Designing a nanobody against a cupin domain protein

The target is an (S)-ureidoglycine aminohydrolase cupin domain-containing protein from Alphaproteobacteria.

Target sequence: MVGEPKHRTWNVEDDGEGTYAGLWESTPGEWRIEYDEWEFCHIISGEGTVTHDDGTTLRYGPGDAFVLRPGFRGTWRVDLTTRKHYVIRT

Starting nanobody, numbered sequentially along the chain: QVQLVESGGGLVQAGGSLRLSCAASGFTSSFKSSGWYRQAPGKEREFVAAIRWDGGRTYYADSVKGRFTISRDNAKNTVYLQMNSLKPEDTAVYYCAVSLMPSGRMTGPADYWGQGTQVTVSS

All structures and binding effects described here come from calculation, not from experiment.

1. Problem: What does p.Arg105Leu/p.Asp111Leu, in CDR3, do to the starting nanobody? Solution: It is predicted to weaken binding greatly, and the start remains the current lead. Binder Arg105 has no stable contact, but Asp111 hydrogen-bonds to target Thr9, including its backbone. The variant has no reliably modelled placement. Leucine's side chain cannot hydrogen-bond, which may explain the loss, although the two changes are not separated.

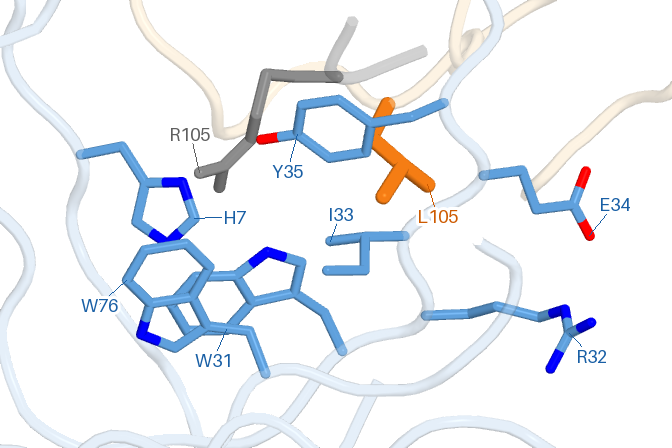
The p.Arg105Leu site near target Trp31, Arg32 and Glu34, with the old side chain gray, the new one orange and target residues blue. Dashes in these pictures mark polar contacts in a single prediction; the discussion ignores those that don't recur across predictions.

2. Problem: How does the CDR3 pair p.Pro102Leu/p.Gly104Pro fare? Solution: The calculation strongly disfavors it. In the current lead, Pro102 nestles against target Asn11, Tyr20, Tyr86 and Ile88, while the Gly104 backbone hydrogen-bonds to target Glu37. The variant's position on the target is uncertain. Proline has no backbone NH to donate and leucine is bulkier than the ring it replaces, so either change could be responsible.

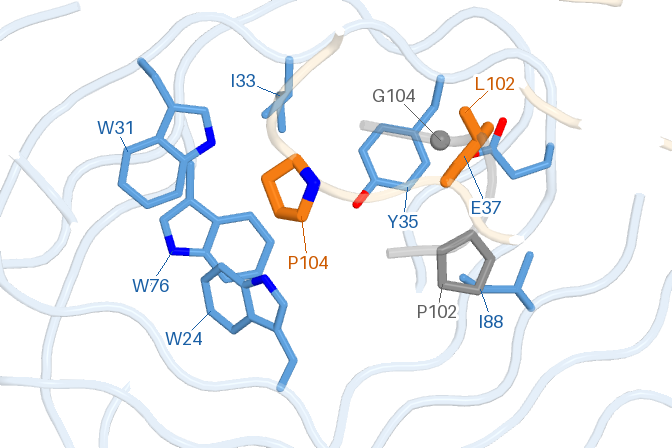
The p.Pro102Leu/p.Gly104Pro changes among target Trp24, Tyr35, Glu37 and Ile88.

3. Problem: What follows from p.Leu100Pro in CDR3? Solution: It is predicted to be tolerated, without gain, and is not kept. Like leucine, proline rests on target Thr9 and makes a backbone hydrogen bond to Asn11, suggesting that leucine's particular shape is dispensable. Elsewhere, contacts are traded: binder Met101 gains target Ile88, for example, while Pro102 loses Tyr86.

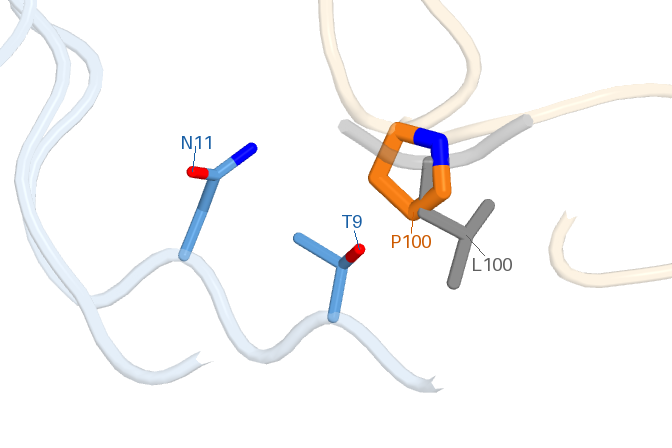
The p.Leu100Pro change beside target Thr9 and Asn11.

4. Problem: What happens with p.Arg52Lys/p.Pro102Leu, spanning CDR2 and CDR3? Solution: Predicted affinity decreases sharply, and the pair is dropped. Binder Arg52 has no lasting contact, whereas Pro102 sits against the largely hydrophobic patch around target Tyr20 and Ile88. No dependable complex emerges for the variant. Leu102 is shared with variant 2, which makes it a suspect, but it has not been tested alone.

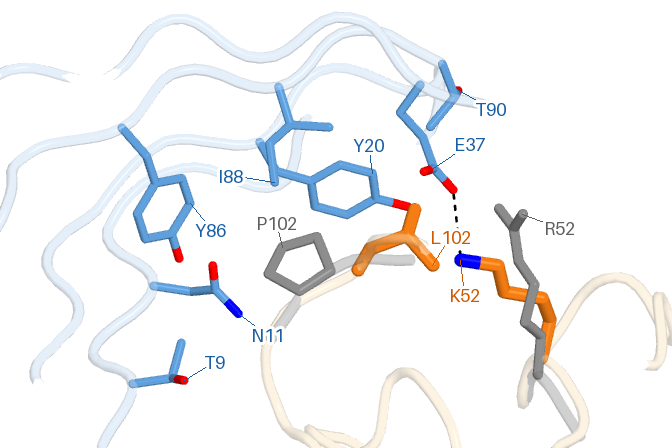
The p.Arg52Lys/p.Pro102Leu changes with target Tyr20, Glu37, Tyr86 and Ile88.

5. Problem: How does CDR3 respond to p.Gly108Met? Solution: The variant is predicted to bind about as well as the current lead, which stays. Glycine only grazes target Trp31 and Arg32, while methionine lies against Trp31. A flexible hydrophobic chain suits an aromatic ring, yet this added contact brings no computed benefit.

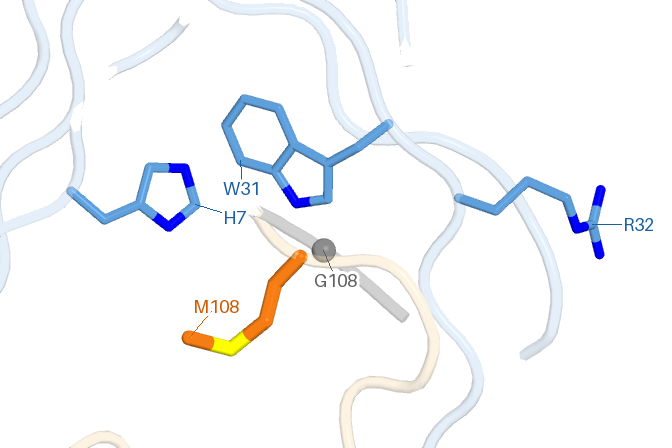
The p.Gly108Met change near target His7, Trp31 and Arg32.

6. Problem: What is the effect of p.Thr107Trp in CDR3? Solution: Predicted affinity is essentially unchanged, so the change is set aside. Threonine hydrogen-bonds to the backbone of target Arg32. Tryptophan makes a backbone-to-backbone bond there instead and leans on Arg32 and Glu34, while binder Pro102 loses target Tyr86. The gains and losses may cancel.

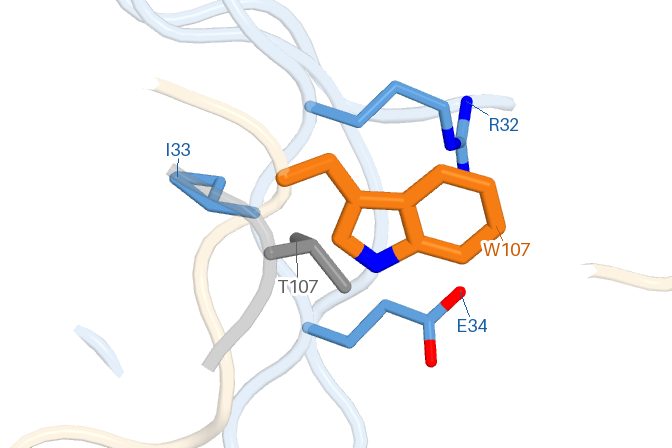
The p.Thr107Trp change alongside target Arg32, Ile33 and Glu34.

7. Problem: Where does p.Gly108Ser leave the design? Solution: The calculation neither favors nor disfavors it, and glycine stays. Serine turns a glancing approach to target Trp31 into a real contact, as methionine does. Two such different side chains give the same result, so touching Trp31 from here seems to add little.

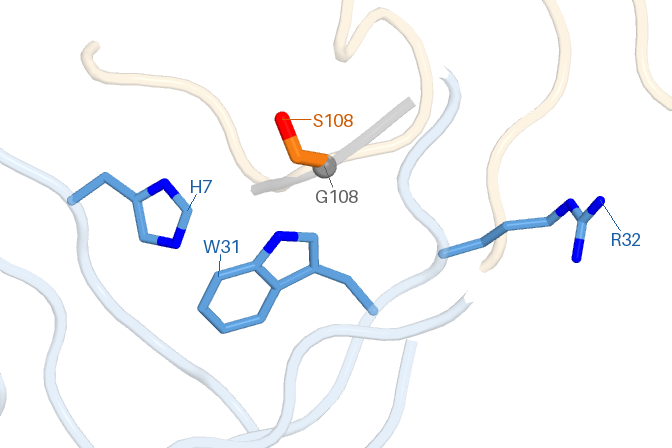
The p.Gly108Ser change near target His7, Trp31 and Arg32.

8. Problem: What comes of the CDR3 pair p.Leu100Asn/p.Pro109Gly? Solution: It is predicted to strengthen binding and becomes the current lead. Asn100 preserves leucine's contact with target Thr9 and backbone bond to Asn11. Pro109 touches target Met1, Pro5, His7 and Trp31, with a backbone bond to His7, whereas Gly109 merely brushes Met1 and His7. Binder Asp111 gains contact with target Arg8. These contacts do not readily explain the improvement. Glycine may let the loop relax, but neither change can be credited alone.

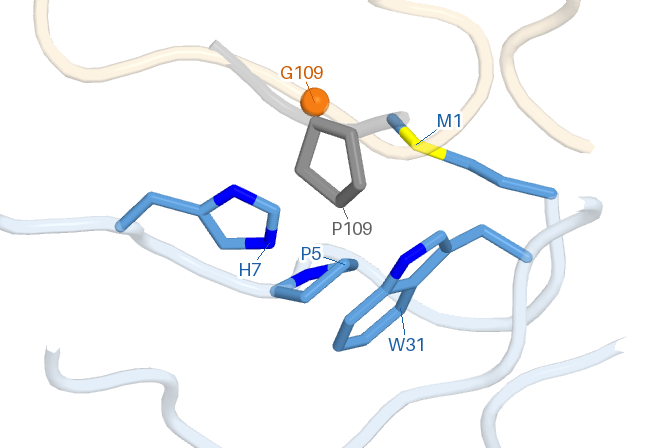
The p.Pro109Gly site with target Met1, Pro5, His7 and Trp31.

9. Problem: How does p.Arg57Tyr/p.Gly108Val, in CDR2 and CDR3, compare with the current lead? Solution: It is predicted to bind much worse and is discarded. Binder Arg57 forms a salt bridge with target Asp36, and Gly108 skims several target residues, including His7 and Trp31. The variant cannot be placed with assurance. Tyrosine removes the positive charge, a plausible cause, but branched valine might also hinder the loop now that Gly109 is present.

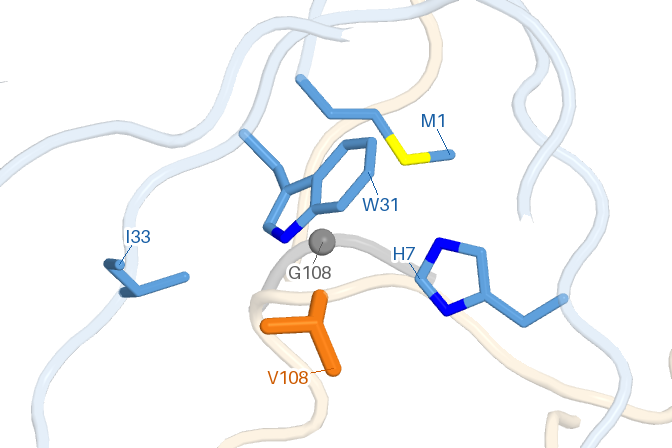
The p.Gly108Val site near target Met1, His7 and Trp31, with the variant laid onto the earlier design's pose.

10. Problem: What does p.Arg105Ile/p.Asp111Pro do in CDR3? Solution: The pair is predicted to be highly damaging and is not retained. In the current lead, Arg105 forms a salt bridge with target Glu34, while Asp111 touches Arg8 and hydrogen-bonds to Thr9. The variant yields no trustworthy binding arrangement. Both polar side chains become nonpolar, so either loss could matter, though variant 1 also lacks Asp111.

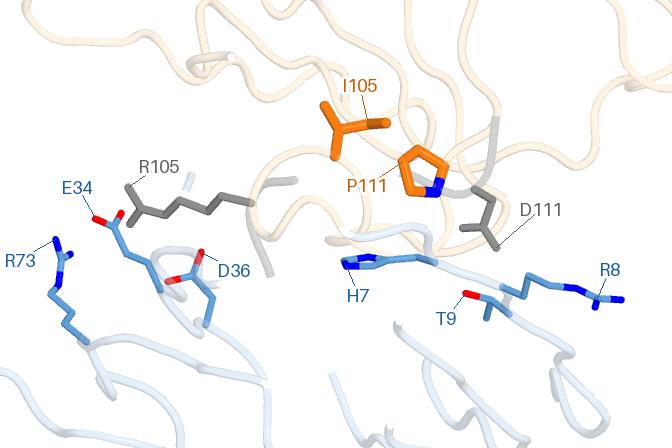
The p.Arg105Ile/p.Asp111Pro changes near target Arg8, Thr9 and Glu34, with the variant laid onto the earlier design's pose.

11. Problem: What results from p.Met101Asp/p.Gly109Asn in CDR3? Solution: Predicted affinity decreases steeply, leaving the current lead in place. Binder Met101 lies against target Thr9, Trp24 and Tyr86, and Gly109 only brushes Met1 and His7. The variant's docking is unresolved. Burying a carboxylate beside aromatic rings is probably costly, but Asn109 may contribute too.

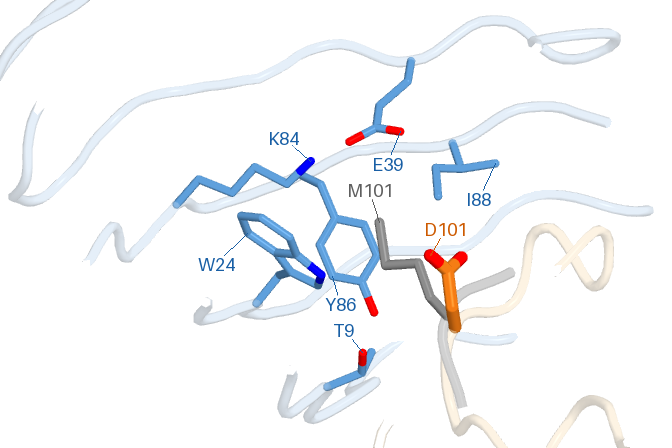
The p.Met101Asp site among target Thr9, Trp24, Glu39 and Tyr86.

12. Problem: How does p.Thr107Gly affect the CDR3 interface? Solution: It is predicted to be advantageous, giving a new current lead. Threonine's hydrogen bond to the target Arg32 backbone gives way to a bond from glycine's backbone to Trp31. Binder Asp54 gains a hydrogen bond to target Tyr20, and Asn100 gains one to the Thr9 backbone, while some packing is lost, including that of Pro102 against target Tyr86. Since tryptophan is tolerated here in variant 6, the benefit probably reflects backbone freedom more than relief of crowding.

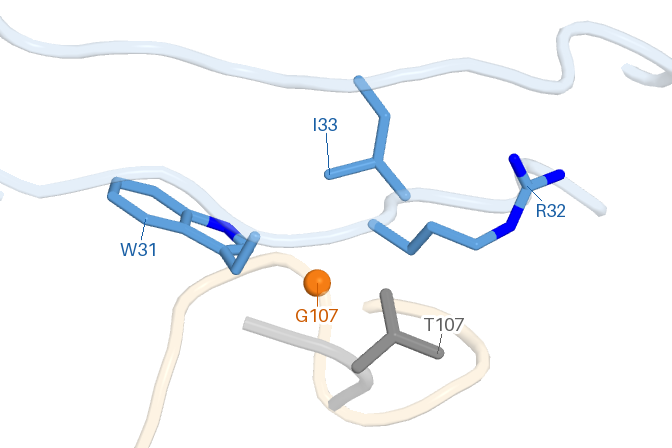
The p.Thr107Gly change by target Trp31, Arg32 and Ile33, with the old binder laid onto the new pose.

13. Problem: What about p.Arg52Lys alone, in CDR2? Solution: This variant is predicted to bind better and takes over as the current lead. Arginine hardly reaches target Glu37 and Thr90, whereas lysine forms salt bridges with Asp36 and Glu37. Binder Tyr59 shifts its packing from target Asp36 to Glu34. The charge is the same, so lysine's compact tip presumably fits this acidic loop better. That points further to Leu102 in variant 4, though the background differs.

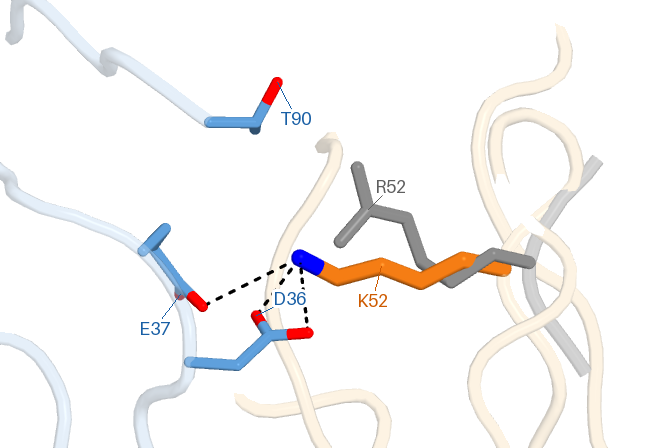
The p.Arg52Lys change facing target Asp36, Glu37 and Thr90.

14. Problem: What is the consequence of p.Pro102Val in CDR3? Solution: It is strongly disfavored by the calculation, so proline stays. Valine still touches target Tyr20 and Ile88, and binder Ser103 gains hydrogen bonds to target Tyr35 and Glu39. However, binder Met101 loses target Thr9 and Tyr86, and Lys52 loses its bridge to Asp36. Proline's ring likely holds the loop in shape, an explanation that also fits both Leu102 variants.

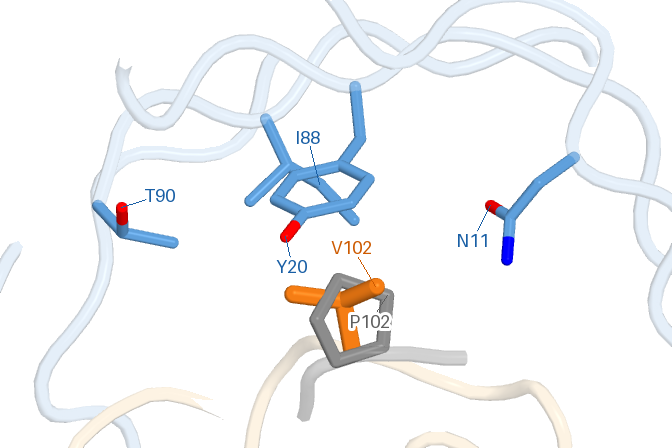
The p.Pro102Val change with target Asn11, Tyr20 and Ile88.

15. Problem: How does the design fare with p.Ala110Tyr in CDR3? Solution: The change is predicted to weaken binding markedly and is left out. Tyrosine, like alanine, scarcely meets target His7. Binder Pro102 gains target Asn11 and Tyr86, but Lys52 loses its bridge to Asp36, Asn100 its bond to the Thr9 backbone, and Met101 its contact with Ile88. The large ring may displace the loop while adding no useful contact of its own.

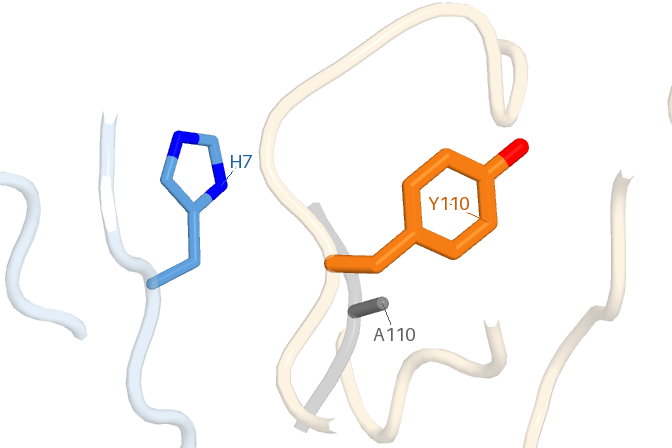
The p.Ala110Tyr change near target His7.

16. Problem: What does p.Gly109Asp bring to CDR3? Solution: It is predicted to bind far worse, and glycine is retained. Aspartate turns a faint touch on target His7 into packing and a backbone hydrogen bond. Yet binder Lys52 loses its bridge to target Asp36, Tyr59 loses Glu34, and framework Tyr37 loses Met1. Pro109 also bonds to His7, and is absent from the improved variant 8, so loop freedom may matter more than this contact.

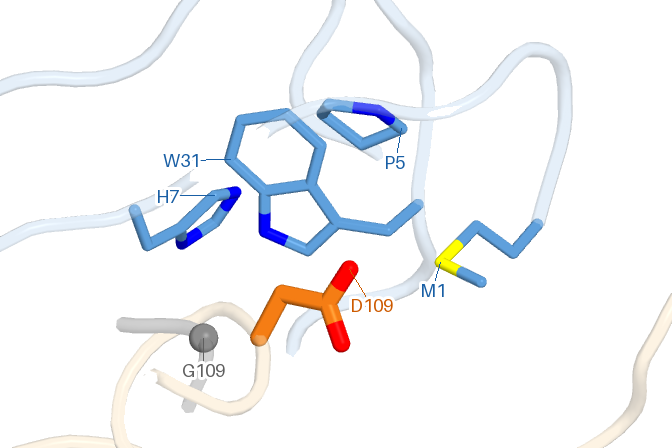
The p.Gly109Asp change near target Met1, Pro5, His7 and Trp31.

17. Problem: What happens with p.Arg105Ile alone, in CDR3? Solution: It is predicted to be tolerated but no better, so the current lead stands. Arginine lies against target Glu34 and the like-charged Arg32, while isoleucine only skirts Trp31 and Arg32. Binder Arg57 gains a salt bridge to target Glu34, but Asn100 loses its hydrogen bonds to Thr9 and Asn11. Relief of repulsion may offset those losses. This tolerance casts suspicion on the Asp111 changes in variants 1 and 10, albeit in earlier backgrounds.

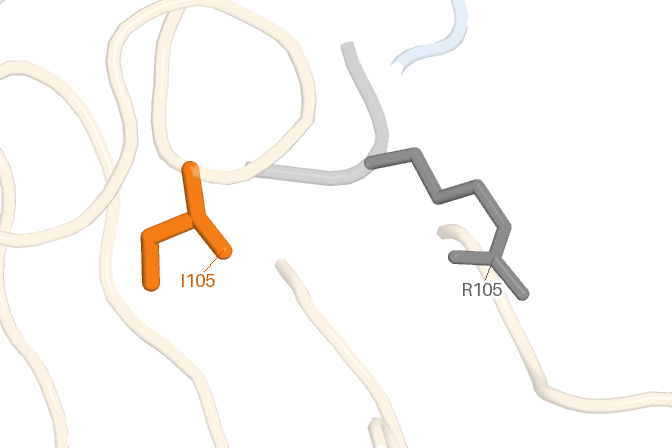
The p.Arg105Ile change, with the old binder laid onto the new pose and no target residue close enough to be drawn.

The best design overall is variant 13, carrying p.Arg52Lys/p.Leu100Asn/p.Thr107Gly/p.Pro109Gly. It is predicted to bind far better than the start, with a confidently modelled interface.

Final sequence: QVQLVESGGGLVQAGGSLRLSCAASGFTSSFKSSGWYRQAPGKEREFVAAIKWDGGRTYYADSVKGRFTISRDNAKNTVYLQMNSLKPEDTAVYYCAVSNMPSGRMGGGADYWGQGTQVTVSS

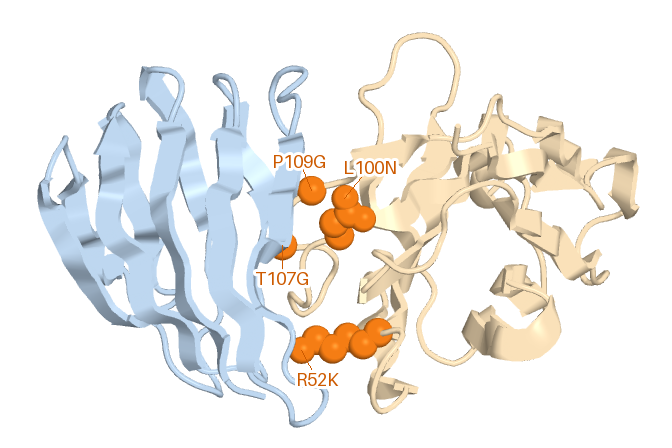
The final complex, with the target pale blue, the binder pale orange and side chains that differ from the start as orange spheres.

What does this target want from a binder? The predictions favor a hydrophobic core in CDR3: Met101 against target Thr9, Trp24, Tyr86 and Ile88, and a rigid Pro102 against Tyr20 and Ile88. Around it they favor hydrogen bonds, from binder Asn100 and Asp111 to the target strand bearing Thr9, and from the backbones of Gly104, Gly107 and Gly108 to target Glu37, Trp31 and Trp24, respectively.

They also favor positive charge facing the target's acidic residues, with binder Lys52 at Asp36 and Glu37, Arg57 at Asp36, and CDR1 Lys32 at Asp14, although Lys32 is never varied. Glycine is preferred at binder positions 107 and 109, while 105 appears permissive.

The calculations argue against Val102, Tyr110 and Asp109, each of which costs the Lys52 bridge to target Asp36. On the weaker evidence of paired changes, they also discourage replacing binder Arg57, Met101, Gly104 or Asp111. Extra side-chain contact from positions 107 and 108 brings no predicted gain, so a change is best judged by its effect on the whole interface.